# A nanobody at the surface of an alpha/beta hydrolase

The target was an alpha/beta hydrolase: MSILNVLISRDQLVVAVDTLAEDALTGSHSAGAKMLLIPQHNVLLATRGGAQFFLKIYELVLQASFRADFSIEKLSAEMGSVMDQLWPNYERAAAEADLPIEQLGTEIILGGWSSGSGRMMATAYAKSDSRCPTTVQPIGGQFASPGDPLKGVAPSMLQADLMTAGRLQAHYLNEQMGRQVAGGRLLIGFLQQGQAVVKDLGPI

The starting nanobody, numbered sequentially along its chain, was: EVQLVESGGGVVQPGGSLRLSCVASRIFSSGDVMAWYRQTPGNQRDWLATITYGGITQYADSVKGRFTVSRDNAKNTVYLQMNSLRPEDTALYYCRDQRFSYWGQGTLVTVSS

All structures and outcomes here were computed, so each comparison rests on a predicted interface and none on a measured affinity.

## CDR1 and the base of CDR3

The first variant combined R26L in CDR1 with R96H in CDR3 and was predicted to weaken binding. Leucine settled against target Y172 and Q176, whereas R26 had only grazed the surface. Binder R96, however, had formed salt bridges with target E102 and D129 and a hydrogen bond with S128, and histidine kept just a faint contact with S128. Binder S101 and W103 also lost hydrogen bonds to target E102. Removing a positive charge from this acidic patch probably outweighed the new packing, although the substitutions were not separated.

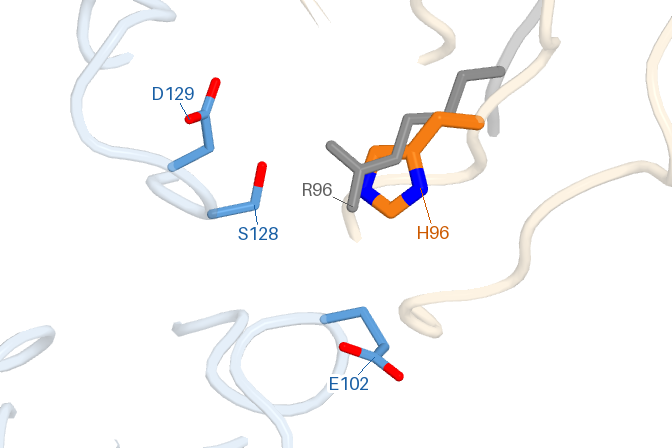
R96H is shown with the old side chain in gray, the new one in orange, and target E102, S128 and D129 in blue. The close-ups each come from a single predicted structure, whose polar contacts are dashed; a bond that most other predictions lack is treated as absent in the text.

S30Y in CDR1 together with S101V in CDR3 came out behind the starting design in the prediction. Binder S30 had hydrogen-bonded to the backbone of target Q142 and A144, which tyrosine merely brushed. Binder S101 had bonded to both the backbone and side chain of target E102, while valine could only rest against it. Either loss of a small, well-placed hydroxyl could have been responsible.

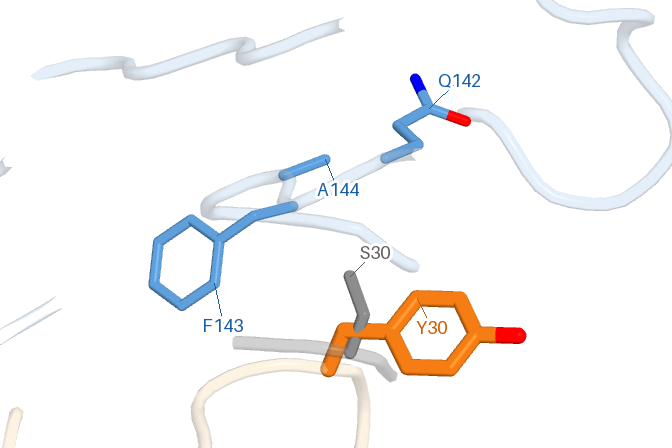
S30Y is shown beside target Q142, F143 and A144.

With S29R alone in CDR1, the modelled interaction got much weaker. Arginine kept the serine's hydrogen bond to the backbone of target G147 and added packing against D148 and K151. Elsewhere, binder R99 lost its backbone hydrogen bond to target R48, and binder W103 its bond to target E102. The long side chain may have disturbed how CDR3 sat, but the local contacts did not explain so large a drop.

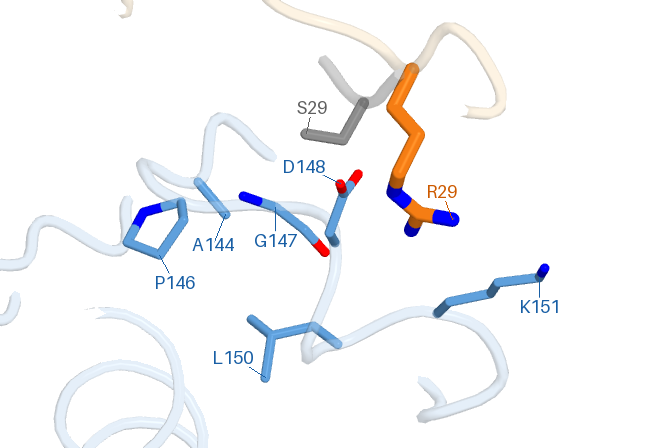
S29R is shown with nearby target residues, including G147, D148 and K151.

R96Y was predicted to impair binding. Tyrosine made only a glancing contact with target S128, and the salt bridges to E102 and D129 disappeared, as did hydrogen bonds from binder S101 and W103 to target E102. A new bond from binder Q98 to target S128 did not compensate. This variant isolated position 96 and suggested that the acidic patch favored arginine's charge and reach.

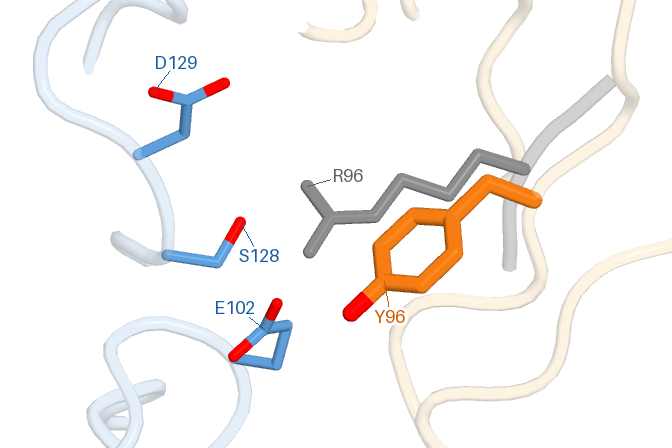
R96Y is shown with target E102, S128 and D129.

Pairing R96T with S101L was predicted to destabilize the complex. Neither new side chain held a steady contact with the target, and binder W103 again let go of target E102. Threonine was presumably too short to reach the carboxylates that arginine had engaged, and leucine had no hydroxyl to replace that of serine.

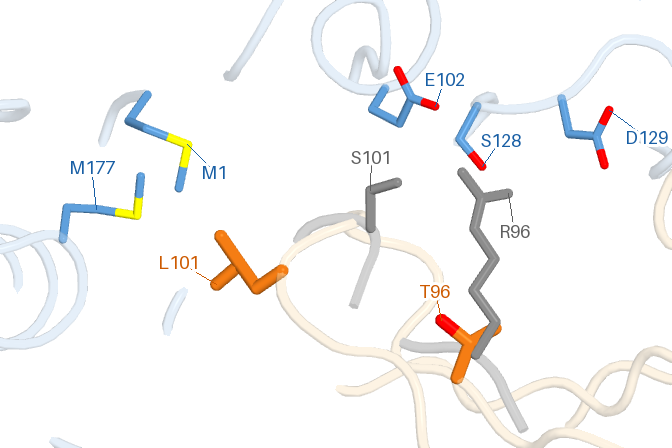
R96T and S101L are shown with target M1, E102, S128, D129 and M177.

The S101P variant came out behind in the prediction. Proline lay against target E102 and Q103 but gave up the serine's hydrogen bonds. Binder R96 also lost its links to target E102 and S128, and binder R99 its backbone bond to target R48. Proline lacks an amide hydrogen and restricts the backbone, which may explain why the effect spread along CDR3.

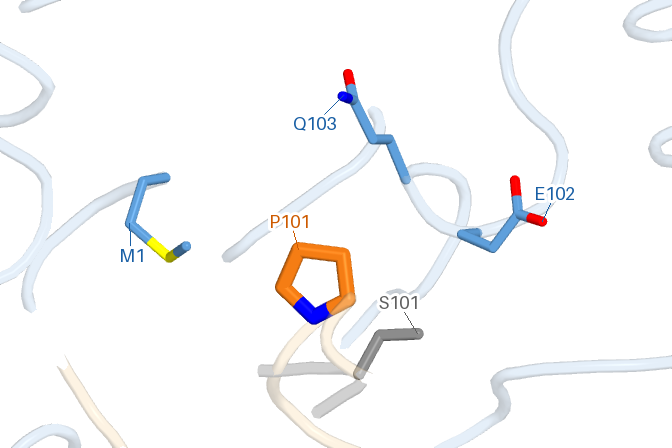
S101P is shown with target M1, E102 and Q103.

D32H in CDR1 made the modelled interaction weaker. Aspartate had only skimmed target Q137, and histidine found no lasting partner. Hydrogen bonds from binder R99 to target R48 and from binder S101 to target E102 were lost, so the effect may have been indirect. The starting sequence remained the best design so far.

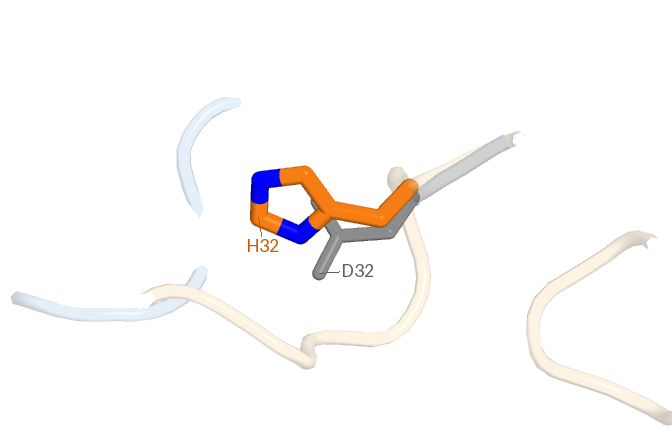
D32H is shown with no target residue near enough to be drawn.

## The surface around target R48 and T135

V33P in CDR1 combined with R99F in CDR3 was predicted to strengthen binding. Binder R99 had packed against target E107 and S145 and made a backbone hydrogen bond to R48, but it also held its positive charge close to that arginine. Phenylalanine lay across target R48, G49, G105, T106 and E107, plausibly replacing repulsion with broad packing. Proline kept the valine's contact with target T135 and added A126.

The nanobody also shifted, so that its D32 formed a salt bridge with target R48, its R26 backbone bonded to target Y172, and its I27 moved from target K151 to Q176. The gain could not be assigned to either substitution alone. Both were carried forward in the best design so far.

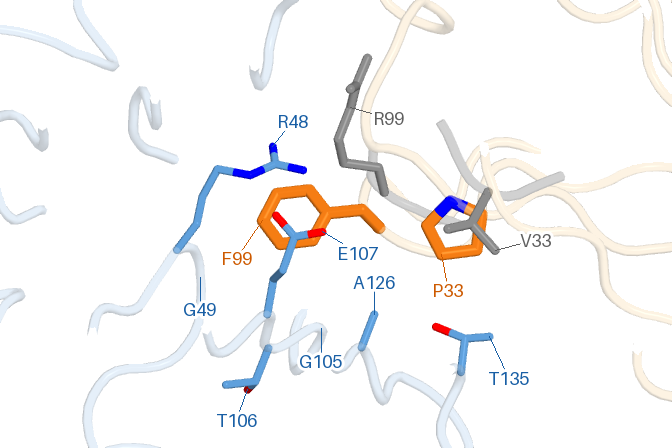
R99F and V33P are shown with target R48, G49, G105, T106, E107, A126 and T135.

## CDR1, CDR2 and the acidic patch

On this new background, R26K left predicted binding essentially unchanged and was not kept. Lysine preserved the hydrogen bond to target Y172, as might be expected for a bond made through the binder's backbone. An added backbone bond from binder N73 to target K151 brought no clear benefit.

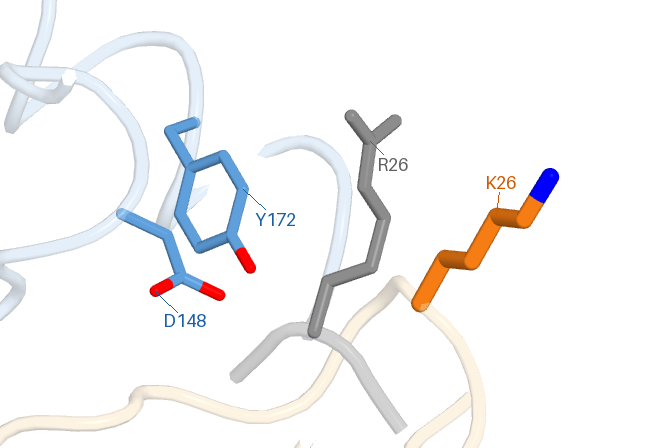
R26K is shown with target D148 and Y172.

S29H in CDR1 with G54L in CDR2 came out far behind in the prediction. Serine had lightly touched target P146 and G147, whereas histidine packed against L173. Leucine exchanged the glycine's backbone hydrogen bond to target Q137 for simple packing. Binder R26, P33 and T50 lost their contacts with target Y172, A126 and T135, respectively. Added bulk at either small residue may have displaced both loops.

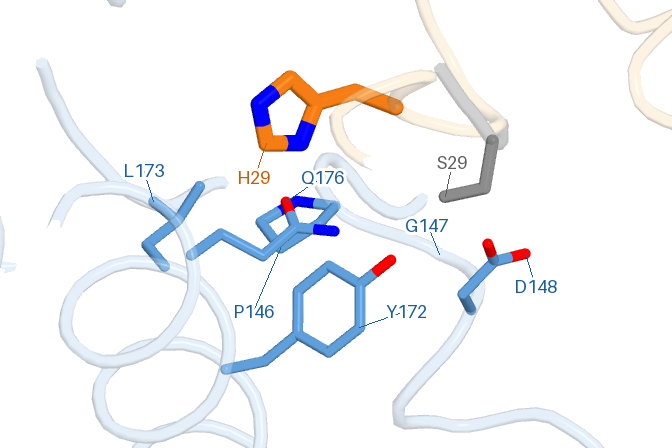
S29H is shown with surrounding target residues, including P146, G147, Y172 and L173.

Y53S in CDR2 plus R96W was predicted to weaken binding. Position 53 stayed in marginal contact with target Q137. Binder R96 had still formed a salt bridge with target D129 in the shifted pose, despite lying near the positive R131, and tryptophan only grazed S128. The lost salt bridge seemed the likelier cause, in line with the other replacements of R96, although binder Q58 and Q98 lost hydrogen bonds too.

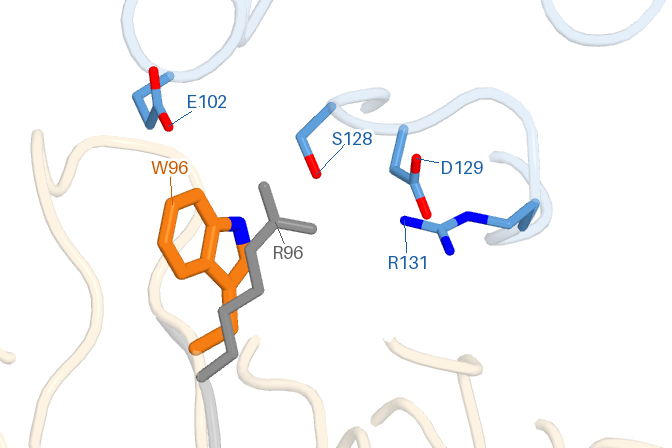
R96W is shown with target E102, S128, D129 and R131.

When R26N and P33A were made together in CDR1, the modelled interaction got far weaker. Asparagine lost the backbone bond to target Y172 and scarcely reached Q176, while alanine retained target T135 but not A126. Contacts from binder I27, W47 and Q58 went as well. Proline's rigidity or a long side chain at position 26 may have helped to position the loop, but this pair could not distinguish the two.

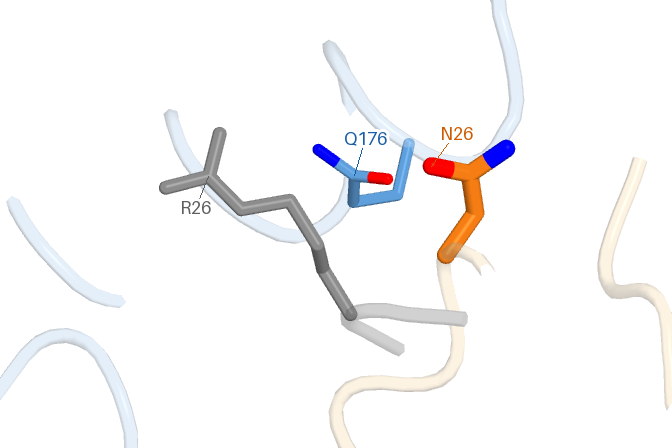
R26N is shown near target Q176, with the old binder superimposed on the new pose.

## The middle of CDR3 and the neighboring loops

F99W was predicted to impair binding. Tryptophan covered much the same target surface as phenylalanine, including R48, T106 and E107, but no longer met G105. Binder P33 came away from target A126, while binder Y53 gained packing against target Q137 and F143. The larger ring perhaps fitted less closely and nudged the adjacent loops.

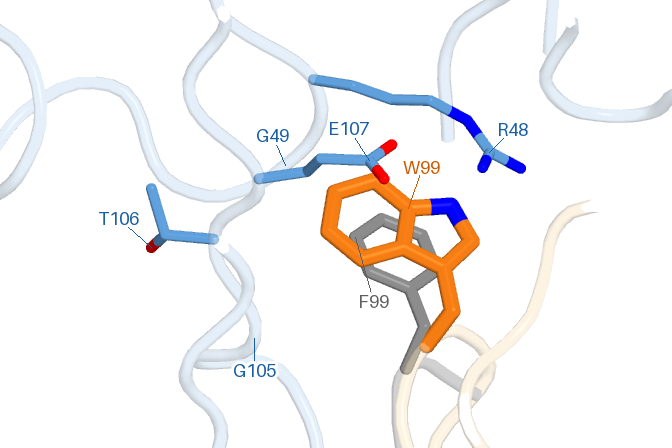
F99W is shown with target R48, G49, G105, T106 and E107.

The S29T variant came out about level with the best design so far in the prediction, and serine was retained. Faint contacts with target P146 and G147 gave way to equally faint ones with D148 and Y172. This edge of CDR1 apparently tolerated another small hydroxyl side chain without gaining from it.

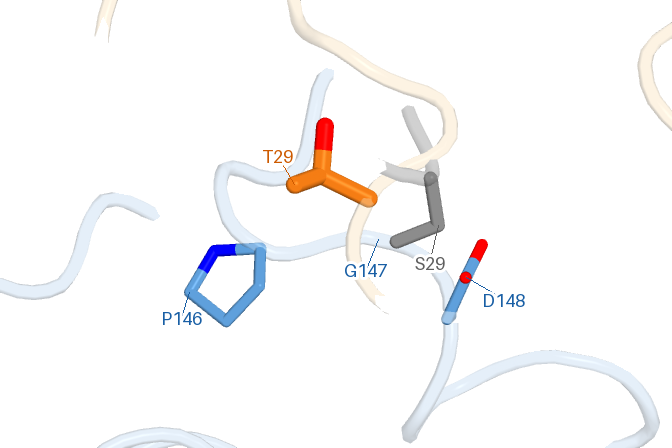
S29T is shown with target P146, G147 and D148.

T52N in CDR2 together with F99H was predicted to destabilize the complex severely. Binder T52 had packed against target T135 and Q137 and hydrogen-bonded to the latter, while binder F99 had covered the patch around target R48. The variant could not be placed reliably on the target, so its contacts could not be interpreted. More polar side chains may have suited these packing sites poorly, but that remained conjecture.

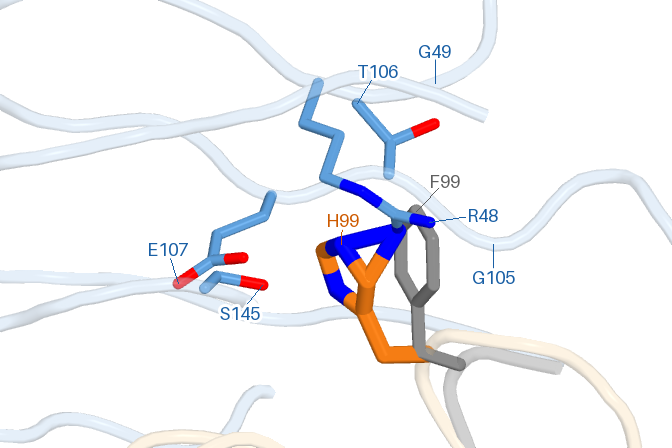
F99H is shown with target R48, G49, G105, T106, E107 and S145.

Q98F in CDR3 was predicted to improve binding and was kept. Glutamine had contributed a backbone hydrogen bond to target S128, whereas phenylalanine spread over A126, K127, S128, C132 and T135. Binder F100 also gained contact with target M177, although binder F99 left target G49 and binder S101 lost its bond to the backbone of target E102. The ring probably buried surface that the flexible, polar glutamine had left unused.

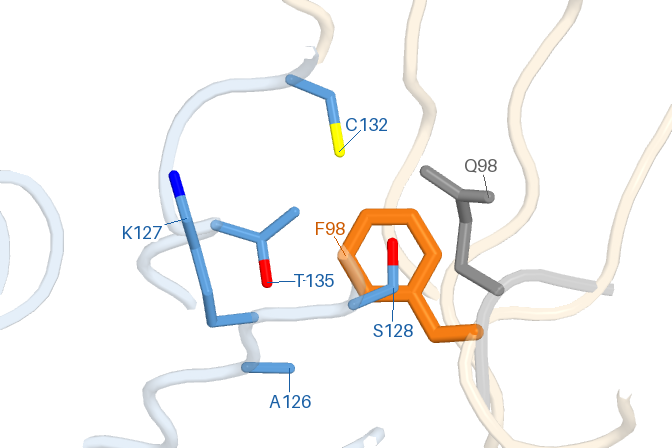
Q98F is shown with target A126, K127, S128, C132 and T135.

## The whole interface

The best design overall carried V33P, Q98F and R99F. It came out far ahead of the start in the prediction, with a confidently modelled interface.

Its sequence was: EVQLVESGGGVVQPGGSLRLSCVASRIFSSGDPMAWYRQTPGNQRDWLATITYGGITQYADSVKGRFTVSRDNAKNTVYLQMNSLRPEDTALYYCRDFFFSYWGQGTLVTVSS

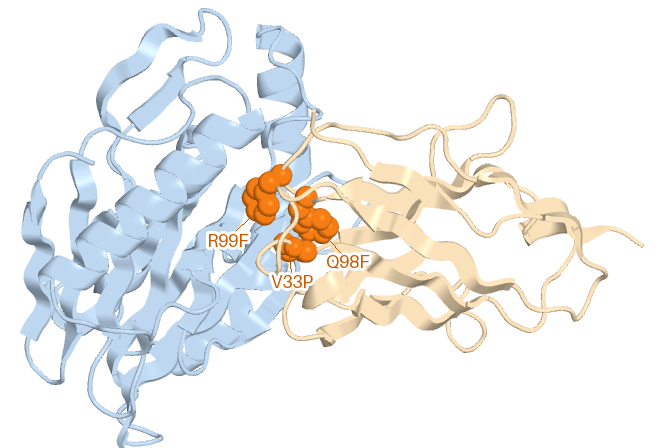
The final complex is shown with the target in pale blue, the binder in pale orange, and the side chains that differ from the start as orange spheres.

Against this target, the predictions favored a CDR3 that combined aromatic packing with a charged anchor. Binder F98 covered the target surface around A126 and C132, binder F99 lay against target R48 and G105 to E107, and binder F100 met target M1 and M177. Position 96 did best as arginine, which finally paired with target E102 alongside a hydrogen bond from binder W103. Serine was preferred at binder position 101.

Around that core, the favored design placed binder D32 opposite target R48 and binder P33 against target A126. Binder T52 and G54 hydrogen-bonded to target Q137, while framework residues Y37, R45 and W47 held the target loop from D129 to P133. Arginine or lysine served at binder position 26, and serine or threonine at 29.

The predictions argued against removing the charge at binder position 96, or introducing proline at 101, histidine at 32, tryptophan at 99 or a bulky residue at 29. Less directly, because the evidence came from paired substitutions, they also favored keeping T52, G54 and P33 and avoiding a positive side chain beside target R48.